Biochemist: The target is an SRPBCC domain-containing protein from a Chitinophagaceae bacterium, possibly just one domain of it: MSKLEFTRQIAATPARVWEVLWNEETYPKWTSPFAPMSTAISDWNEGSEIRFVDGKGEGMICTIRRKIDNKYMSFEMQGMVKDGKAVLEGSEVEQWKGGQENYTLTEKDSGTELYIELTSTGMDEGMVDYFRKVWPVALDKLAELATGNAVQ

The starting design is a 94-residue minibinder: SKKTPKEIVKELEAALYYSRFKLFFLNGYLSDFRDEIYEVLEEAIEKISGNLSREERVEEFKKFIREKLPEEVLEYMSDDYIEMLAKIIIKRIR

Predicted starting complex, target first:
Amino acid sequence: MSKLEFTRQIAATPARVWEVLWNEETYPKWTSPFAPMSTAISDWNEGSEIRFVDGKGEGMICTIRRKIDNKYMSFEMQGMVKDGKAVLEGSEVEQWKGGQENYTLTEKDSGTELYIELTSTGMDEGMVDYFRKVWPVALDKLAELATGNAVQ
Amino acid sequence: SKKTPKEIVKELEAALYYSRFKLFFLNGYLSDFRDEIYEVLEEAIEKISGNLSREERVEEFKKFIREKLPEEVLEYMSDDYIEMLAKIIIKRIR
């Protein structure tokens, strides 16, 4: 099982960081270095499905494995939306199904330490290299949003 | 034992789902270009499958992709993104 980790100190409360992470207005902004116009579709309850999709509804299907408000969010990869259809089984998804993306928020130094863990049974080395370059850029945007003027 | 270009592209597609944010093969914005993207990727794999060093394969792949894909597709493909594709593909040429 390979693991990729990121840590970012943010000068904002855990509740504020949590809001910026998952709010429908800020989510596409901090995630934009990965792709434009990303959105999340879910009732946001632990155990529920969540879909991370583009403006045409294509993307990934996960389960919210754990949710502790303002502290911890865990997504487990299940499948994809491909050509308008959910694909949850087969060789296309088995290579990465069960991988997790975990977010831990800890109050620290008058702000929040955000710890992100990506786990996988088969994360490709090329993907790891790419994530090491792009995740920090996304987290810079997240920090800017969390510490910036909320009227934005 | 040797993987075909089509098999390598399928494995690339599966690997890209770990990004969770977007895969060009699944991106509705580029769905009209999907077949062309697959064809160019398959051709690129053929071009770099010869007796080349890893570094030569990366550079030839990047050059081929920039020459063959339409500007509409390339707008979404940073140099780092293309290099990621190269690294994933090259690992599977054996």

What does the site look like?

Structural biologist: The target offers aromatic and methionine side chains, including F34, F52, M60, W96, M127, Y130, F131 and W135, alongside charged ones such as D54, E101, D124 and K133. The binder approaches mainly with helix 1, the following loop and helix 6. All structures and binding changes here are computed predictions, not experimental observations.

Biochemist: What happens in the first trial, with K22L, R34K and M84P?

Structural biologist: The predicted effect is strongly negative. Binder positions 22 and 34 lose their salt bridges to target D54 and D83. Proline at 84 trades target M127 and Y130 for G126, and the binder repositions. Proline may disrupt helix 6, but no edit is isolated. The starting design remains the template, the best so far, on which each trial builds.

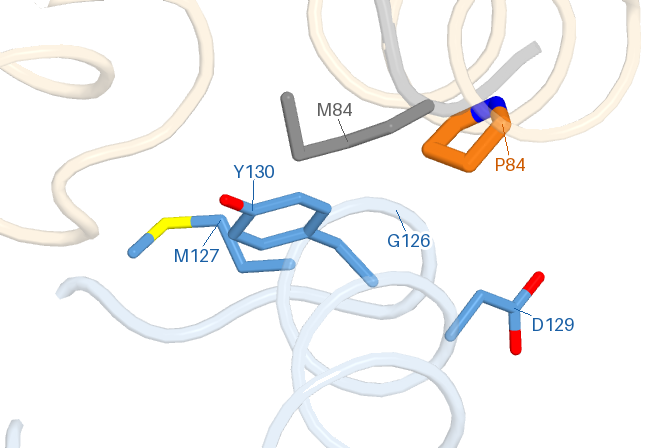
M84P near target G126, M127, D129 and Y130, with the old side chain gray, the new one orange and target residues blue. Dashes in these pictures mark polar contacts in a single prediction; the description keeps to bonds found in a majority of the models.

Biochemist: And M84Y alone?

Structural biologist: It is heavily disfavored by the calculation, and no reliable binding arrangement emerges. The binder's methionine lies against target M127 and Y130, where a flexible chain probably fits better than a bulky, rigid ring.

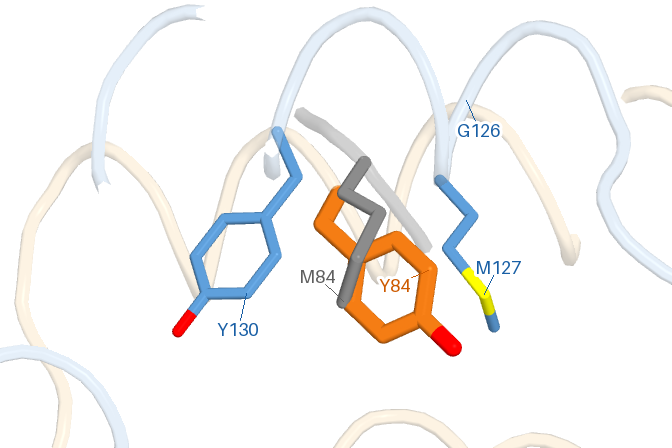
M84Y with target G126, M127 and Y130.

Biochemist: How about Y29Q, D80L and R92P?

Structural biologist: The modelled interaction gets weaker. Leucine at binder position 80 still touches target Y130 but cannot form the salt bridge with K133. Proline at 92 loses the bridge to target D124, and glutamine at 29 loses light contacts with target M37 and D54. The lost charge pairs are plausible causes.

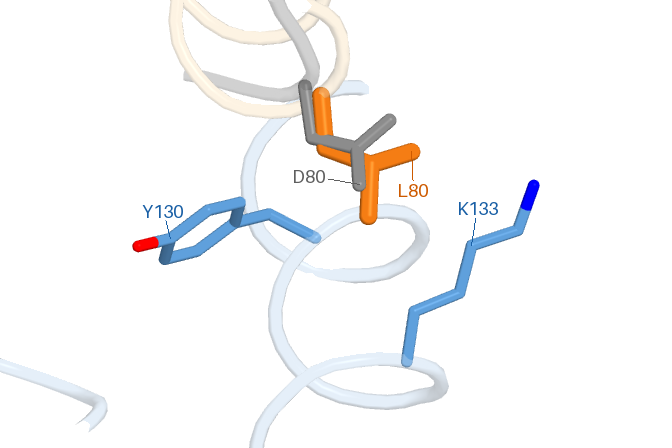
D80L with target Y130 and K133.

Biochemist: What do L26F, Y76L and R92Q do?

Structural biologist: Their predicted effect is very negative, and the binder cannot be placed reliably. In the template, L26 grazes target D54, Y76 rests on target P36 and R92 pairs with target D124. Which change matters most is unclear.

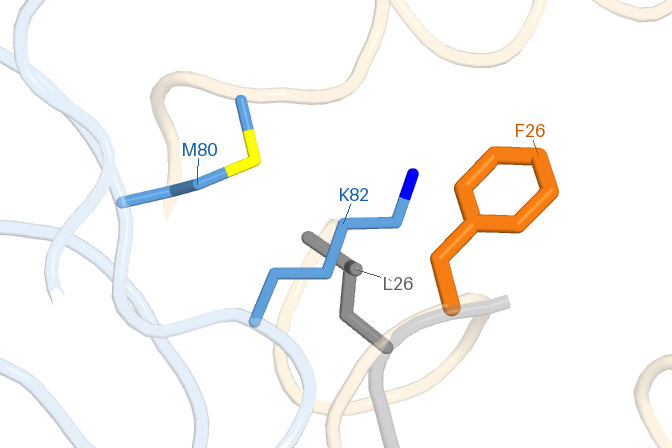
L26F, with the variant superimposed on the earlier design's pose, near target M80 and K82.

Biochemist: What about Y18F, in helix 1?

Structural biologist: The calculation is essentially indifferent. Removing the hydroxyl removes a hydrogen bond to target S120. The binder shifts, and the ring keeps target M77 and W96 while reaching M60, G79 and V93, which may compensate. The template stays.

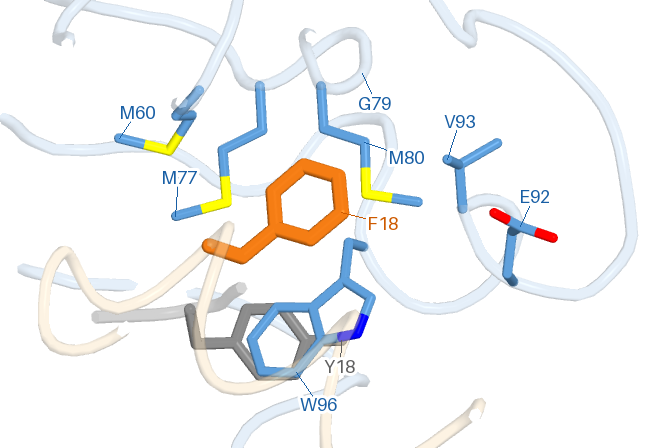
Y18F with target M60, M77, G79, M80, E92, V93 and W96.

Biochemist: And F21L, in the loop?

Structural biologist: The modelled interaction is about as strong as before. Phenylalanine touches target T31, F34 and W135, while leucine keeps F34 and turns to Y130 and F131. The smaller hydrophobic side chain seems to find alternative partners, but the edit is not kept.

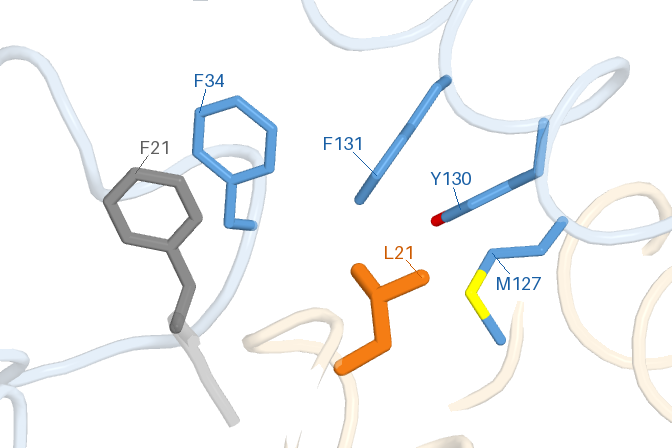
F21L, with the old binder superimposed on the new pose, near target F34, M127, Y130 and F131.

Biochemist: What comes of Y17I, L26D and I88R?

Structural biologist: The calculation strongly disfavors them and finds no dependable complex. They replace the binder's ring against target M80 and W96, put an acid near target D54 and alter the contact with target D124. Lost packing or charge repulsion could contribute, but I cannot separate the edits.

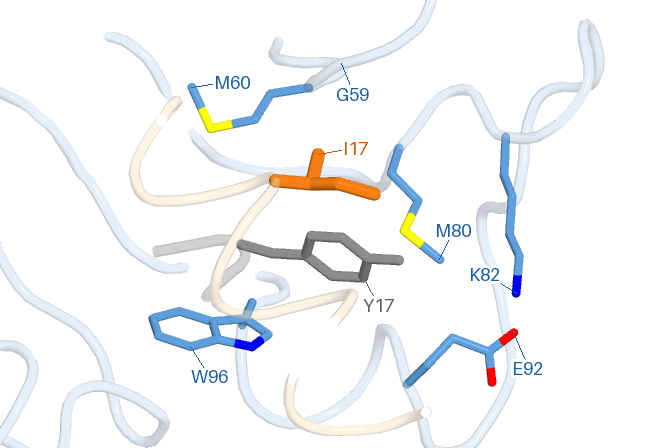
Y17I with target G59, M60, M80, K82, E92 and W96.

Biochemist: How does R34H, in helix 3, fare?

Structural biologist: The predicted effect is neutral, so the template stands. Histidine loses the salt bridge to target D83, suggesting that this pair contributes little and is unlikely to explain the first trial by itself.

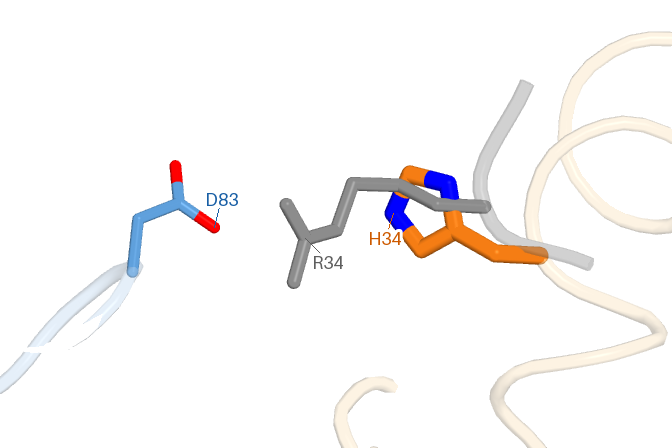
R34H with target D83.

Biochemist: What about R20L, R34N and Y81L together?

Structural biologist: They weaken the modelled interaction. The binder's R20 hydrogen-bonds to target Y27 and Y103, pairs with E101 and lies against F52 and M60. Leucine keeps none of this as the binder moves. Position 34 again loses target D83, while 81 retains target Y130. I suspect the change at 20, though this trial cannot establish that.

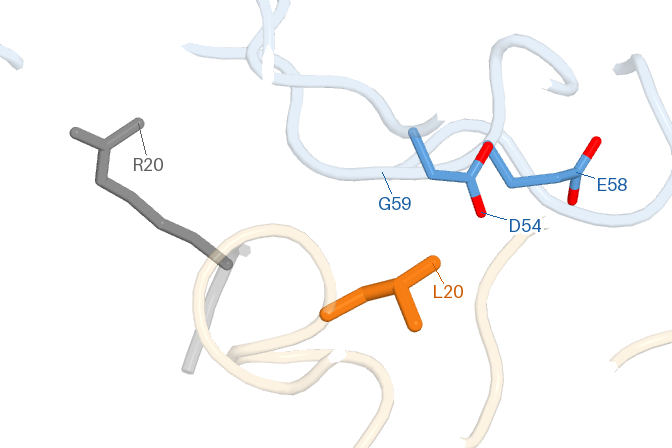
R20L, with the old binder superimposed on the new pose, near target D54, E58 and G59.

Biochemist: And A15I, Y18R and F21W?

Structural biologist: This combination is favored by the calculation and becomes the template. Isoleucine at 15 reaches target D124. Arginine at 18 keeps target W96 and hydrogen-bonds to Q95 and the G122 backbone. Tryptophan at 21 adds target F131 to T31, F34 and W135. Fuller packing and new hydrogen bonds apparently outweigh losses such as binder E13's bridge to target K82, though the credit cannot be divided.

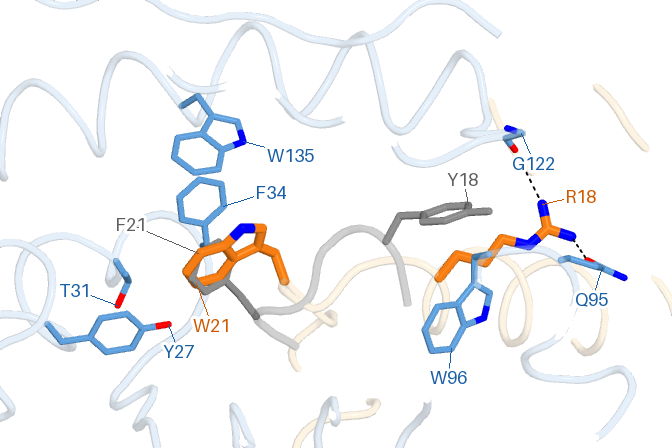
F21W and Y18R with target Y27, T31, F34, Q95, W96, G122 and W135.

Biochemist: Does I15L change anything?

Structural biologist: The predicted effect is negligible. Both side chains touch target D124, so their branching seems unimportant here. The template keeps isoleucine.

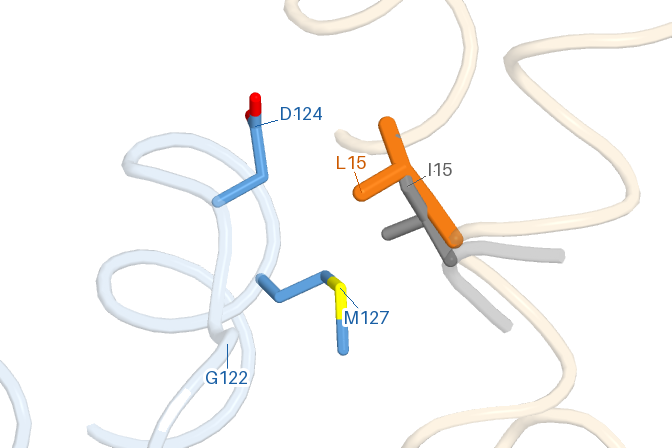
I15L with target G122, D124 and M127.

Biochemist: What happens with R18Y, D32E and K91E?

Structural biologist: The predicted effect is negative. Tyrosine at 18 touches target M77 and W96 but lacks arginine's hydrogen bonds. Binder position 91 swaps a salt bridge with target D124 for an acid near target E125, which probably repels it. Position 32 has no lasting contact either way, so 18 and 91 are the likelier causes.

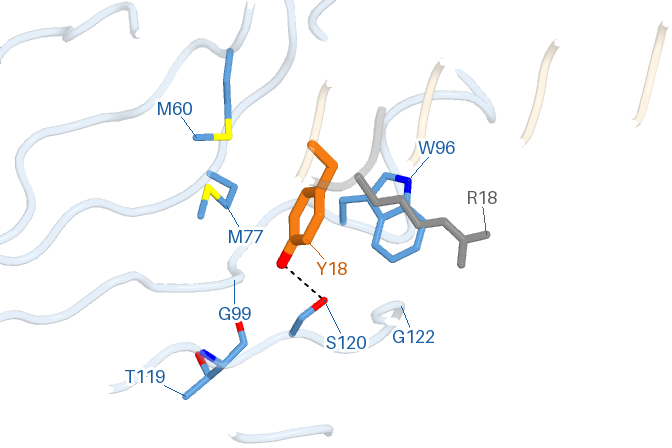
R18Y with target M60, M77, W96, G99, T119, S120 and G122.

Biochemist: And K22V, in the loop?

Structural biologist: The modelled interaction gets stronger, making this the new template. Lysine here hydrogen-bonds to the target's G59 backbone, whereas valine nestles against target M127, Y130 and F131. Binder W21 also gains a hydrogen bond to target E101, and binder E83 a salt bridge with target K133. Covering that hydrophobic patch probably helps. Leucine at 22 finds no such contact in the first trial, but with a different template and other edits.

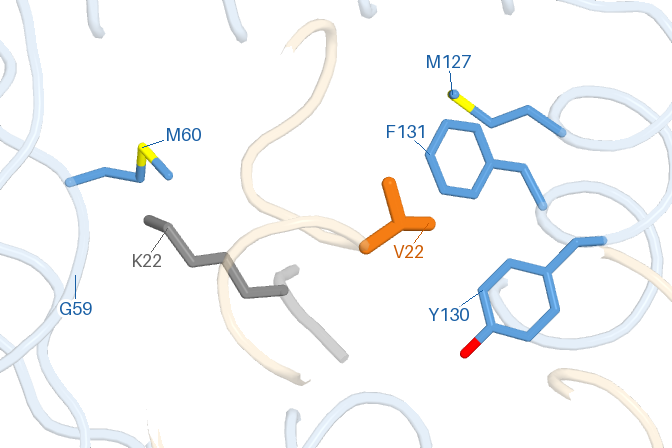
K22V with target G59, M60, M127, Y130 and F131.

Biochemist: What does R20L do by itself?

Structural biologist: It has a large negative predicted effect. Leucine still touches target F52 and M60 but loses the Y27 hydrogen bond and the E101 salt bridge. Hydrophobic contact alone seems insufficient without arginine's charged tip, consistent with the earlier trial containing this edit.

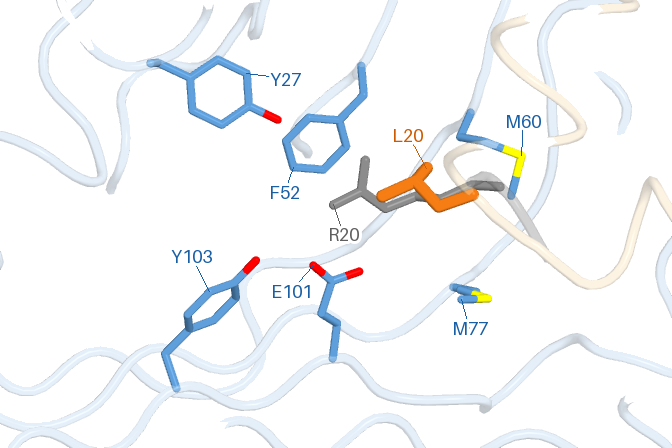
R20L with target Y27, F52, M60, M77, E101 and Y103.

Biochemist: How about Y81F, in helix 6?

Structural biologist: The calculation neither favors nor disfavors it. Either ring rests against target Y130, so the binder's hydroxyl looks dispensable. The template is unchanged.

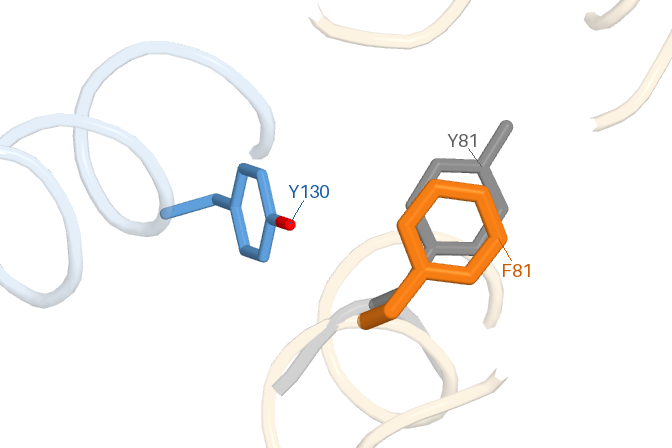
Y81F with target Y130.

Biochemist: And S19I, back in the loop?

Structural biologist: The modelled interaction gets much weaker. Isoleucine adds target M127 to serine's contact with F131, but binder W21 loses target E101 and W135. The larger, branched side chain may displace the loop, costing more than it gains.

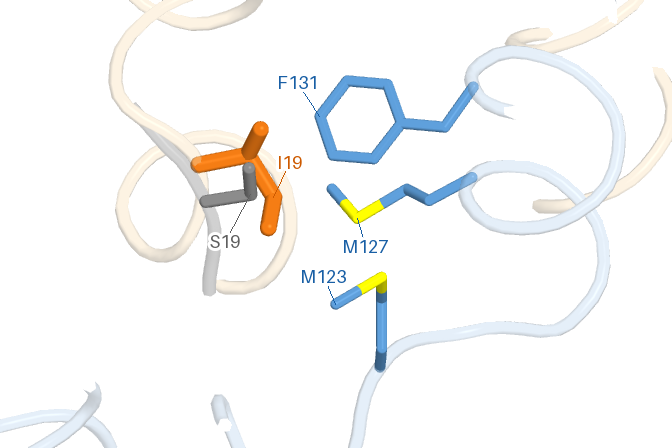
S19I with target M123, M127 and F131.

Biochemist: What about E83W, in helix 6?

Structural biologist: Predicted binding hardly changes. The salt bridge with target K133 gives way to ring contacts with D129 and K133, apparently an even trade. The template keeps glutamate.

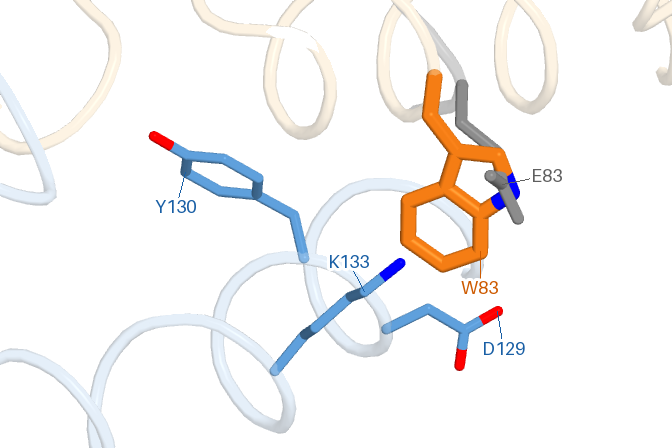
E83W with target D129, Y130 and K133.

Biochemist: What does W21L do?

Structural biologist: It is sharply disfavored by the calculation. Leucine retains target T31, F34 and W135 but loses F131 and the hydrogen bond to E101. Leucine does match phenylalanine in the starting design, so the cost here probably reflects tryptophan's extra reach and ring NH in this template.

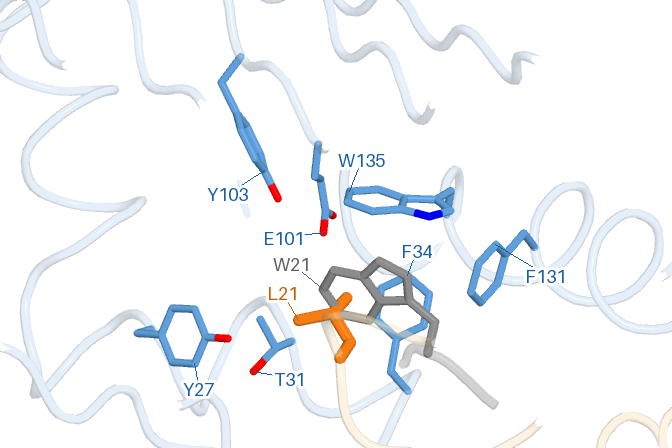
W21L with target Y27, T31, F34, E101, Y103, F131 and W135.

Biochemist: Which design is best overall?

Structural biologist: The one carrying A15I, Y18R, F21W and K22V. Its interface is modelled with confidence, and its predicted binding is far stronger than the starting design's.

Its sequence is: SKKTPKEIVKELEAILYRSRWVLFFLNGYLSDFRDEIYEVLEEAIEKISGNLSREERVEEFKKFIREKLPEEVLEYMSDDYIEMLAKIIIKRIR

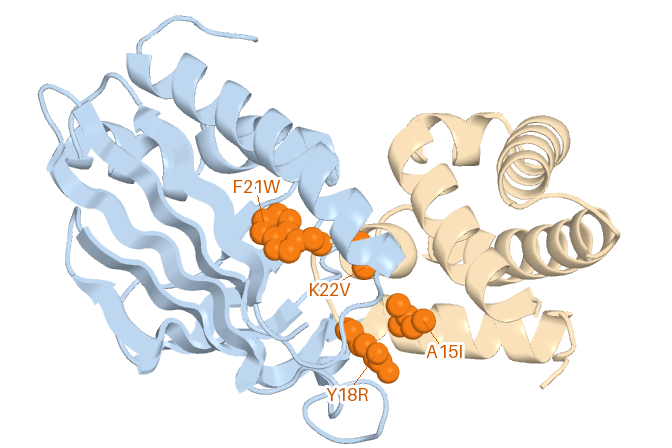
The final complex, with the target pale blue, the binder pale orange and side chains that differ from the start as orange spheres.

Biochemist: So what does this target want from a binder?

Structural biologist: The predictions favor an interface centered on the binder's loop. That means a small serine at 19, arginine at 20 for target Y27 and E101, tryptophan at 21 reaching target F34, F131, W135 and E101, and valine at 22 against target M127, Y130 and F131. In helix 6, they favor flexible methionine at 84 beside target M127 and Y130.

Support is less direct for binder Y17 and R18 around target W96, and for basic residues at 91 and 92 near target D124, because those cases rest on combined edits. Binder positions 15, 34, 81 and 83 tolerate the single substitutions tried.

The predictions argue against branched bulk at 19, leucine in place of R20 or W21, and tyrosine or probably proline at 84. Extra hydrophobic contact appears most useful when it leaves the loop's hydrogen bonds and salt bridge intact.